The target is a BON domain-containing protein from a Gemmataceae bacterium, possibly just one domain of it.

Target sequence: MTLDTHECRIDPGCQEILDELEARVRNSLGGRLQDFRILRQDGCLILQGRATSYYVKQLAQHHVQACSELPVLANDIEVV

The binder is an antibody Fv, starting from: VH: EVQLVESGGGLVKPGGSLKLSCAASGFTFSSYWMSWVRQTPEKRLEWVAMIDQEGLVQYYPDSVKGRFTISRDNAKNTLYLQMSSLRSEDTAMYYCARNDENFNFDYWGQGTLVTVSA VL: DIQMTQSPASQSASLGESVTITCLASQTIGTSLAWYQQKPGKSPQLLIYAASNLADGVPSRFSGSGSGTKFSFKISSLQAEDFVSYYCQQLYGPPTTFGGGTKLEIK

Backbone model:
Amino acid sequence: MTLDTHECRIDPGCQEILDELEARVRNSLGGRLQDFRILRQDGCLILQGRATSYYVKQLAQHHVQACSELPVLANDIEVV
Amino acid sequence: EVQLVESGGGLVKPGGSLKLSCAASGFTFSSYWMSWVRQTPEKRLEWVAMIDQEGLVQYYPDSVKGRFTISRDNAKNTLYLQMSSLRSEDTAMYYCARNDENFNFDYWGQGTLVTVSA
Amino acid sequence: DIQMTQSPASQSASLGESVTITCLASQTIGTSLAWYQQKPGKSPQLLIYAASNLADGVPSRFSGSGSGTKFSFKISSLQAEDFVSYYCQQLYGPPTTFGGGTKLEIK
Repeated sequence: MTLDTHECRIDPGCQEILDELEARVRNSLGGRLQDFRILRQDGCLILQGRATSYYVKQLAQHHVQACSELPVLANDIEVV
Repeated sequence: EVQLVESGGGLVKPGGSLKLSCAASGFTFSSYWMSWVRQTPEKRLEWVAMIDQEGLVQYYPDSVKGRFTISRDNAKNTLYLQMSSLRSEDTAMYYCARNDENFNFDYWGQGTLVTVSA
Repeated sequence: DIQMTQSPASQSASLGESVTITCLASQTIGTSLAWYQQKPGKSPQLLIYAASNLADGVPSRFSGSGSGTKFSFKISSLQAEDFVSYYCQQLYGPPTTFGGGTKLEIK
């Protein structure tokens, strides 16, 4: 899955859909990604958490971008 | 013993389609991310697809995006690669590979040859 | 995409000698680099991960080093089975990419 550019827009990314996406990303990456959260701010998304590698940090972002109409404003996942 | 056995390769014309299979054994297949990696006639290695444990998320490089689809059937311990709109540059040996915790390719199959020729 | 430039493309050496193969990344990749061995007619096998860690069962004559953009792979005391091909791979950023390979040939 490669990413397409998304507009920052107000679409149905309601919190329940984001919570489901958050859980899927956590399940997919497992212990490689801890404390993962998707925050919604002004129609955009901010990613938080701790990743075991930069590759994992980027995979998490790609997963969210592929499944959400809302753009990722910031990827604040810390690589530890 | 971890085993990965690819099948389904062959000769196909440009624009054609082909579905590859990889039978997995010797490990808990549903616990691992899996990939397809190809080796061109010039011996260059290129990753072409990756899929998570449950088959919910798939990743592709731009070179195959929209033409290739990776999938898995965990009940059958089988990984798949559906290829369509094939081009001559897709000619390669296609390997099934298991991703370890750090996404290295720790086990590979023997490969299946795909030849795309007019 | 992150480009991996592997050199040399081929290398001749004698039994018992040591050789060093280099990979250069087009941007910093930390230590997110693996090395693979490929024997003729076989699939690649993982030798080294995270730049310097030997995979299970890999003999200690193989070693890796480096960080950032420049990485080295060394084989000490070459044995007959070592005269095959080697590839580096970056795992820093998707898509993961490989070096062009090095074929090691016996003199």

The site is mostly helical. One side offers Arg24, Asn27, Ser28 and the loop residue Arg32; the other offers Tyr54, Tyr55, Gln58, Leu59, His62 and His63. Binder residues carry VH (heavy chain) or VL (light chain), and unlabelled residues are the target's. Numbering is sequential along each chain.

Every structure and binding outcome here is computed rather than measured. Each trial starts from the parent, the best design so far.

## Trial 1: VH 33 and 57

Assume VH tryptophan 33 to glutamine and VH valine 57 to glutamine are introduced. Is binding expected to drop?

Prediction: Yes, sharply. In the parent, VH Trp33 hydrogen-bonds to the Ser28 backbone and lies against Ser28 and Leu29, while VH Val57 meets His63. The variant cannot be placed reliably. Lost nonpolar surface may be responsible, but neither replacement is isolated, and both are discarded.

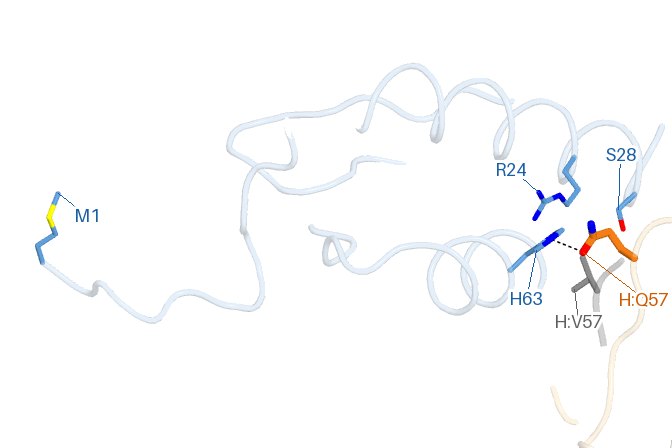
VH valine 57 to glutamine, with the old side chain gray, the new orange, and target residues including Arg24, Ser28 and His63 blue. Throughout, dashed lines are the polar contacts of just the one model drawn; the text follows the consensus of the predictions, so the two can differ.

## Trial 2: VH 33 and VL 94

True or false: VH tryptophan 33 to tyrosine with VL proline 94 to isoleucine weakens binding?

Prediction: False, binding strengthens, and both are kept. VH Tyr33 retains the Ser28 backbone bond but leaves Leu29. VL Ile94 adds Leu59 to proline's contacts with Tyr55 and Gln58, while VL Tyr92 loses its backbone bond to Tyr55. Extra hydrophobic packing may help, though either replacement could be responsible.

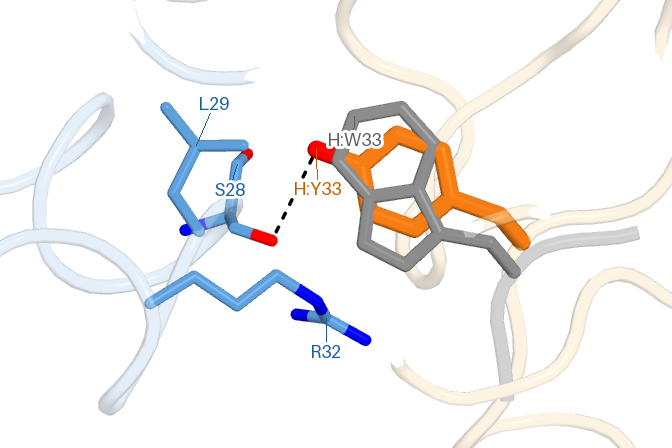
VH tryptophan 33 to tyrosine, near Ser28, Leu29 and Arg32.

## Trial 3: VH 57

What is the binding outcome of VH valine 57 to leucine?

Prediction: A large reduction, so valine stays. Both side chains rest against His63, so the contacts do not explain the loss. Leucine's longer reach may fit poorly here.

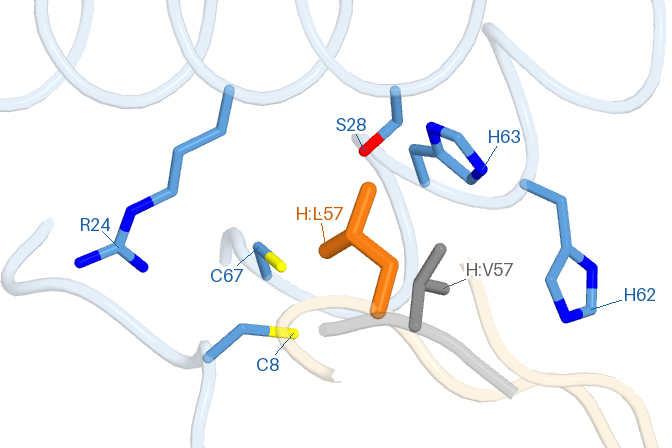
VH valine 57 to leucine, near Ser28, His62 and His63.

## Trial 4: VL 91 and 92

If we swap VL leucine 91 to asparagine and VL tyrosine 92 to histidine, does the binder hold on differently?

Prediction: Yes, its hold weakens, and the parent stands. VL His92 keeps the Tyr54 contact and restores the backbone bond to Tyr55, but VL Asn91 only grazes Tyr55, where leucine packs. Losing that nonpolar contact may matter, though the effects cannot be separated.

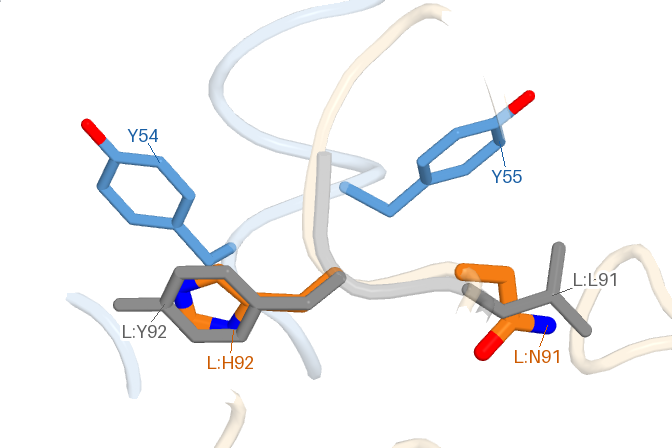
VL leucine 91 to asparagine and VL tyrosine 92 to histidine, beside Tyr54 and Tyr55.

## Trial 5: VH 59

How does the VH tyrosine 59 to isoleucine variant bind compared with the parent?

Prediction: About equally, so tyrosine stays. Isoleucine keeps His62 but gives up both packing and a backbone bond with Leu59. VH Tyr33 and VH Asp52 lose their Ser28 bonds, yet both gain contact with His63, and VH Tyr33 reaches Leu59. These exchanges plausibly cancel.

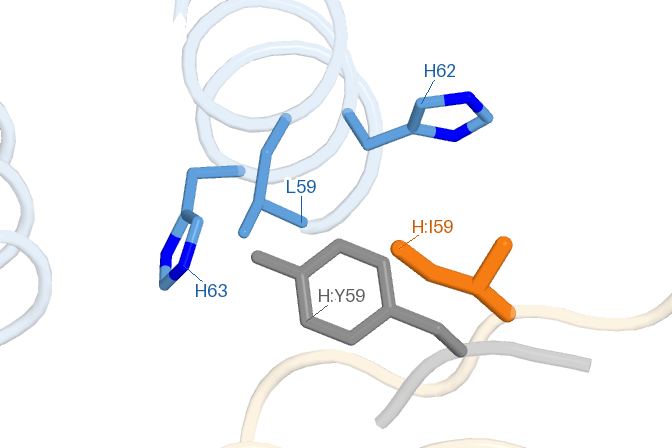
VH tyrosine 59 to isoleucine, with Leu59, His62 and His63.

## Trial 6: VH 50

What does VH methionine 50 to phenylalanine do to affinity?

Prediction: It lowers it greatly, so methionine remains. VH Met50 sits against Leu59, whereas the variant yields no dependable binding arrangement. A rigid ring may not fit where a flexible chain does.

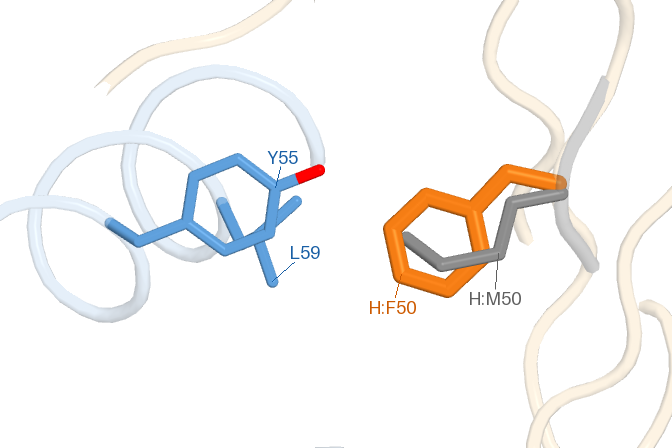
VH methionine 50 to phenylalanine, overlaid on the parent's pose, with Tyr55 and Leu59.

## Trial 7: VL 93

Assume VL glycine 93 to serine is introduced. Is binding expected to drop?

Prediction: No, it rises, and serine joins the parent. Glycine only brushes Tyr55 and Gln58, whereas serine hydrogen-bonds to Gln58. Backbone bonds form from VL Tyr92 to Tyr55 and from VL Ile94 to Gln58, and VL Thr96 meets Tyr55. Although VL Ile94 leaves Leu59, the small polar side chain seems to seat this loop better.

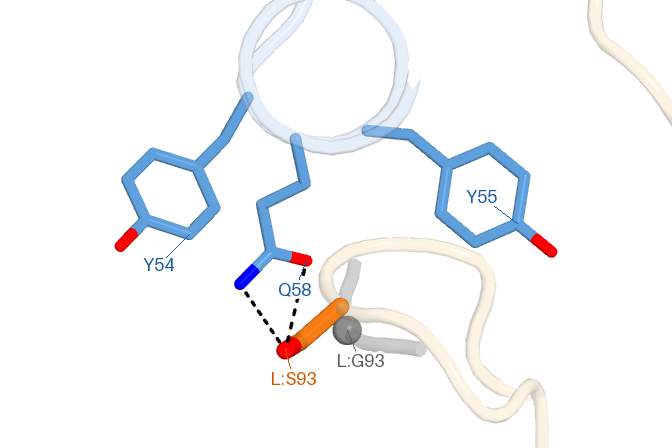
VL glycine 93 to serine, near Tyr54, Tyr55 and Gln58.

## Trial 8: VH 100 and VL 94

True or false: VH aspartate 100 to tryptophan with VL isoleucine 94 to valine weakens binding?

Prediction: True, severely, and neither is kept. VH 100 still only skims Arg32, and VL Val94 retains isoleucine's contacts. However, the binder shifts, VH Tyr33 leaves Ser28, and VH Asp52 loses its bond there. That disruption may explain the drop, but which replacement causes it is unresolved.

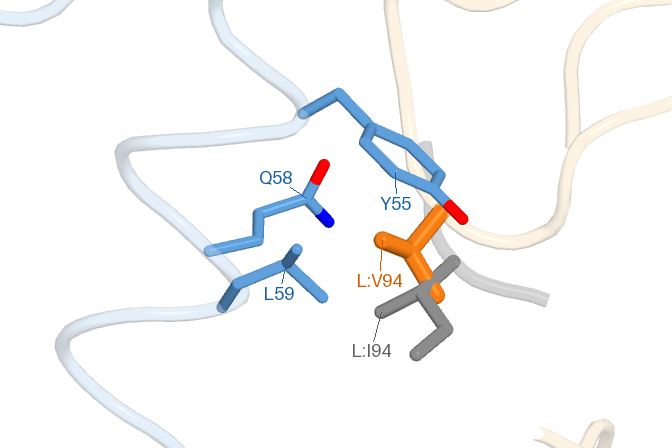
VL isoleucine 94 to valine, with Tyr55, Gln58 and Leu59.

## Trial 9: VL 92

What is the binding outcome of VL tyrosine 92 to tryptophan?

Prediction: A reduction, so tyrosine stays. Tryptophan preserves the Tyr54 packing and Tyr55 backbone bond. Elsewhere, VH Tyr33 and VH Asp52 lose their Ser28 bonds, although VH Gln53 gains one. The larger ring may disturb how the other chain sits.

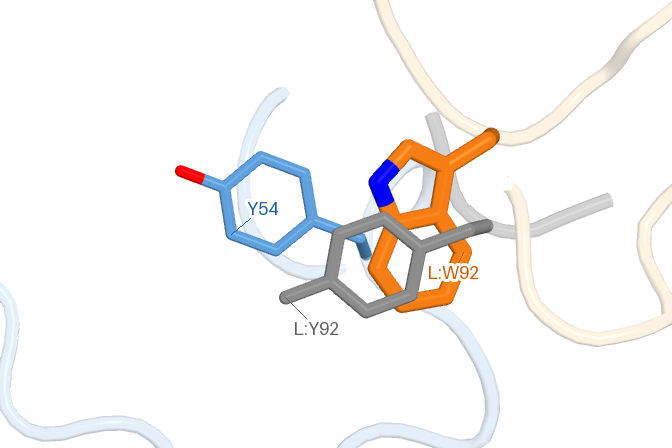
VL tyrosine 92 to tryptophan, beside Tyr54.

## Trial 10: VH 52

If we swap VH aspartate 52 to glycine, does the binder hold on differently?

Prediction: Yes, it holds less well, and aspartate remains. Glycine has no side chain to replace the carboxylate's hydrogen bond to Ser28 and makes no lasting contact. VH Glu54 also loses its bond to Asn27. The missing polar contacts probably account for the decline.

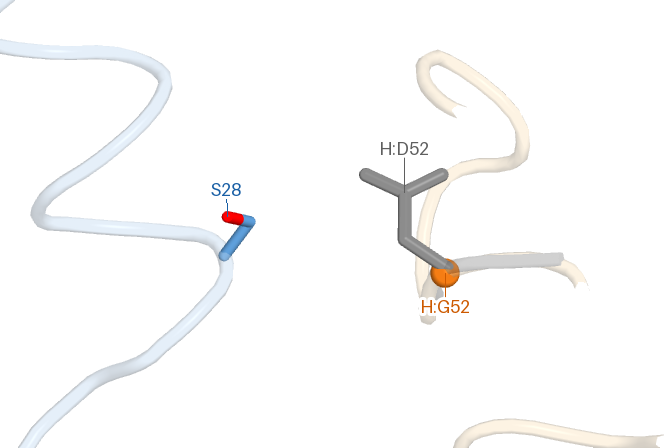
VH aspartate 52 to glycine, beside Ser28.

## Trial 11: VH 103

How does the VH phenylalanine 103 to tyrosine variant bind compared with the parent?

Prediction: More weakly, so it is discarded. Both rings nestle against Arg32, Tyr55 and Leu59, and VL Ile94 even regains Leu59. The contacts give no explanation, although burying a hydroxyl without a partner can be costly.

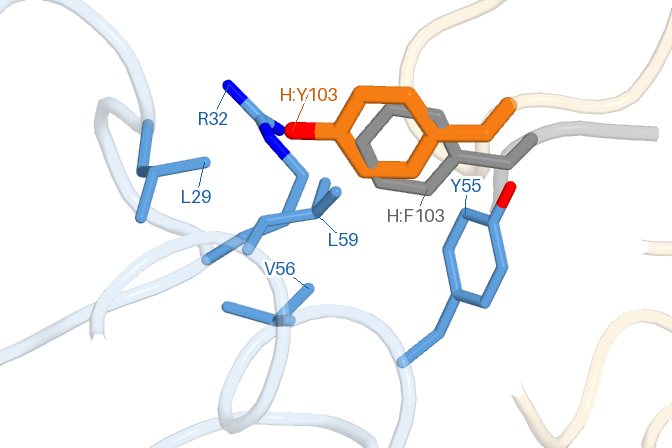
VH phenylalanine 103 to tyrosine, among Arg32, Tyr55 and Leu59.

## Trial 12: VH 33

What does VH tyrosine 33 to histidine do to affinity?

Prediction: It lowers it, and tyrosine stays. Histidine scarcely reaches Ser28 and loses the backbone bond. The binder shifts, gaining some contacts but breaking the bonds from VH Asp52 to Ser28 and VH Tyr59 to Leu59. The smaller ring appears too short for a gap that tyrosine and tryptophan span.

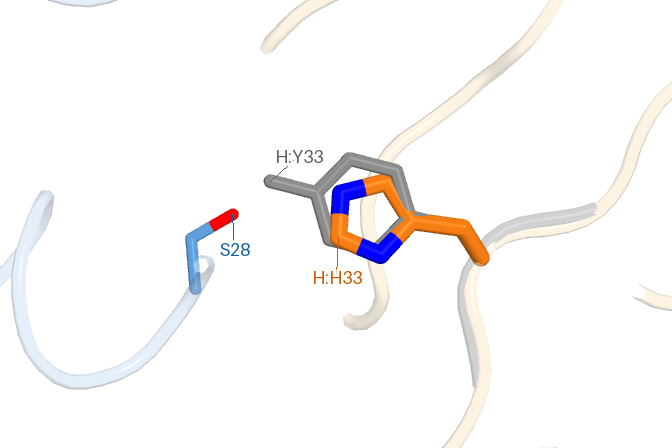
VH tyrosine 33 to histidine beside Ser28, with the parent overlaid on the new pose.

## Trial 13: VH 57

Assume VH valine 57 to tyrosine is introduced. Is binding expected to drop?

Prediction: Yes, it drops, so valine remains. Tyrosine keeps His63 and adds Ser28, but VH Tyr59 trades its Leu59 bond for one to His63. VH Glu54 loses its Asn27 bond and VL Leu91 its Tyr55 packing. Valine's compact shape may suit this spot, though size alone cannot explain why leucine fares worse than tyrosine.

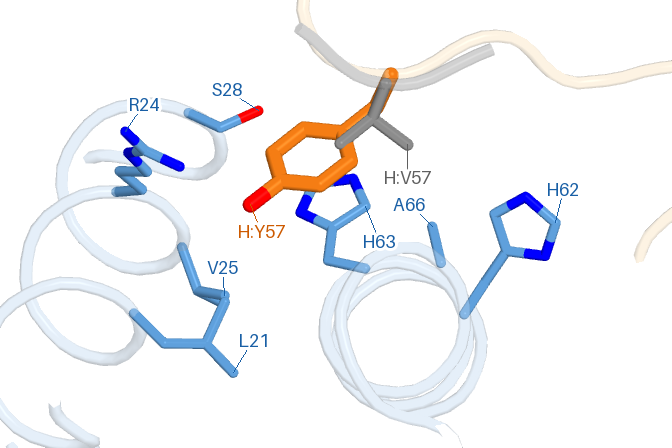
VH valine 57 to tyrosine, near Arg24, Ser28, His62 and His63.

## Trial 14: VH 56

True or false: VH leucine 56 to tryptophan weakens binding?

Prediction: False, binding strengthens, and tryptophan is carried forward. Leucine hardly meets Arg24, while tryptophan lies against both Arg24 and Asn27. A broad aromatic face suits their flat polar groups, which plausibly outweighs losing the bond from VH Glu54 to Asn27.

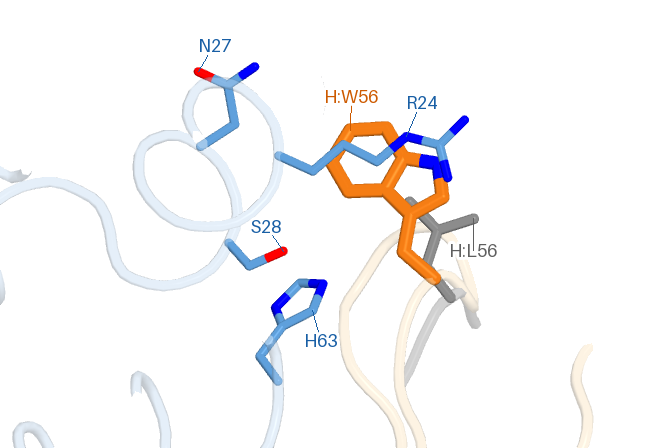
VH leucine 56 to tryptophan, with Arg24, Asn27, Ser28 and His63.

## Trial 15: VH 59 and VL 93

What is the binding outcome of VH tyrosine 59 to arginine with VL serine 93 to glycine?

Prediction: A large reduction, and the parent stands. Arginine keeps His62 but loses Leu59. Glycine gives up the Gln58 bond, and its loop sheds contacts with Tyr55. New contacts from VH Tyr33 and VH Trp56 apparently cannot compensate. Trial 7 suggests that losing serine contributes; arginine's share is unknown.

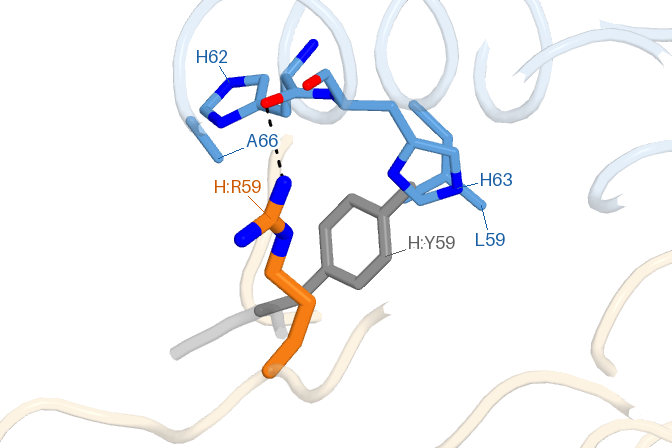
VH tyrosine 59 to arginine, near Leu59, His62, His63 and Ala66.

## Trial 16: VH 50

If we swap VH methionine 50 to phenylalanine in the current parent, does it hold on differently?

Prediction: Yes, far more weakly, so methionine stays. The ring touches Tyr55 as well as Leu59, but the binder moves. Despite other new contacts, VH Tyr59 loses its Leu59 bond, VH Asp52 its Ser28 packing and VL Thr96 its Tyr55 packing. As in trial 6, the ring probably fits poorly.

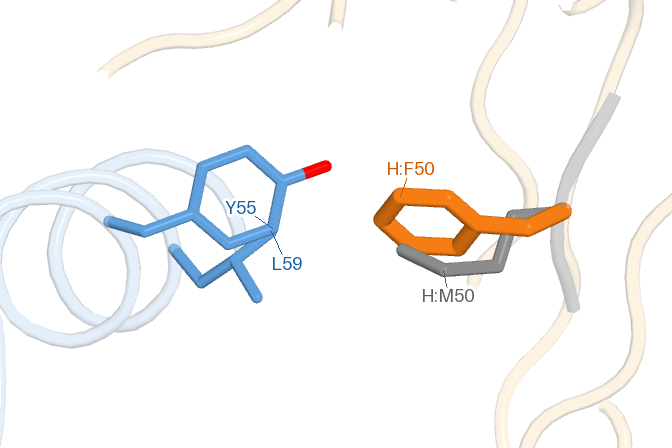
VH methionine 50 to phenylalanine near Tyr55 and Leu59, with the parent overlaid on the new pose.

## The resulting design

The best design comes from trial 14 and carries VH Tyr33, VH Trp56, VL Ser93 and VL Ile94. It is predicted to bind far better than the start, with a confidently modelled interface.

Final sequence: VH: EVQLVESGGGLVKPGGSLKLSCAASGFTFSSYYMSWVRQTPEKRLEWVAMIDQEGWVQYYPDSVKGRFTISRDNAKNTLYLQMSSLRSEDTAMYYCARNDENFNFDYWGQGTLVTVSA VL: DIQMTQSPASQSASLGESVTITCLASQTIGTSLAWYQQKPGKSPQLLIYAASNLADGVPSRFSGSGSGTKFSFKISSLQAEDFVSYYCQQLYSIPTTFGGGTKLEIK

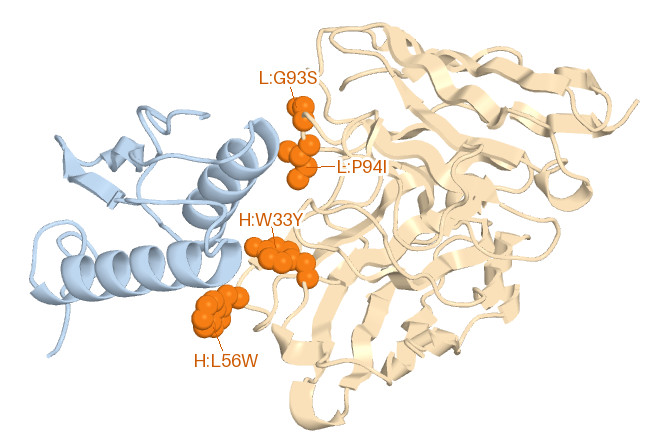
The whole complex, with the target pale blue, the binder pale orange and replaced side chains as orange spheres.

## What this target wants

Around Ser28, the predictions favor a long, hydrogen-bonding aromatic at VH 33, supported by polar VH Asp52 and VH Gln53. Nearby Arg24 and Asn27 favor a broad ring at VH 56.

Around Tyr55 and Leu59, they favor nonpolar packing from flexible VH Met50, VH Phe103, VL Leu91 and VL Ile94. Small, polar VL Ser93 pairs with Gln58, and VL Tyr92 covers Tyr54. Compact VH Val57 suits His63, while VH 59, beside His62, tolerates tyrosine or isoleucine.

The predictions argue against phenylalanine at VH 50, leucine or tyrosine at VH 57, tryptophan at VL 92, an added hydroxyl at VH 103, and shorter side chains at VH 33 or VH 52. They favor new contacts that leave both sides of the site engaged, since extra contact in one place often comes with losses in another.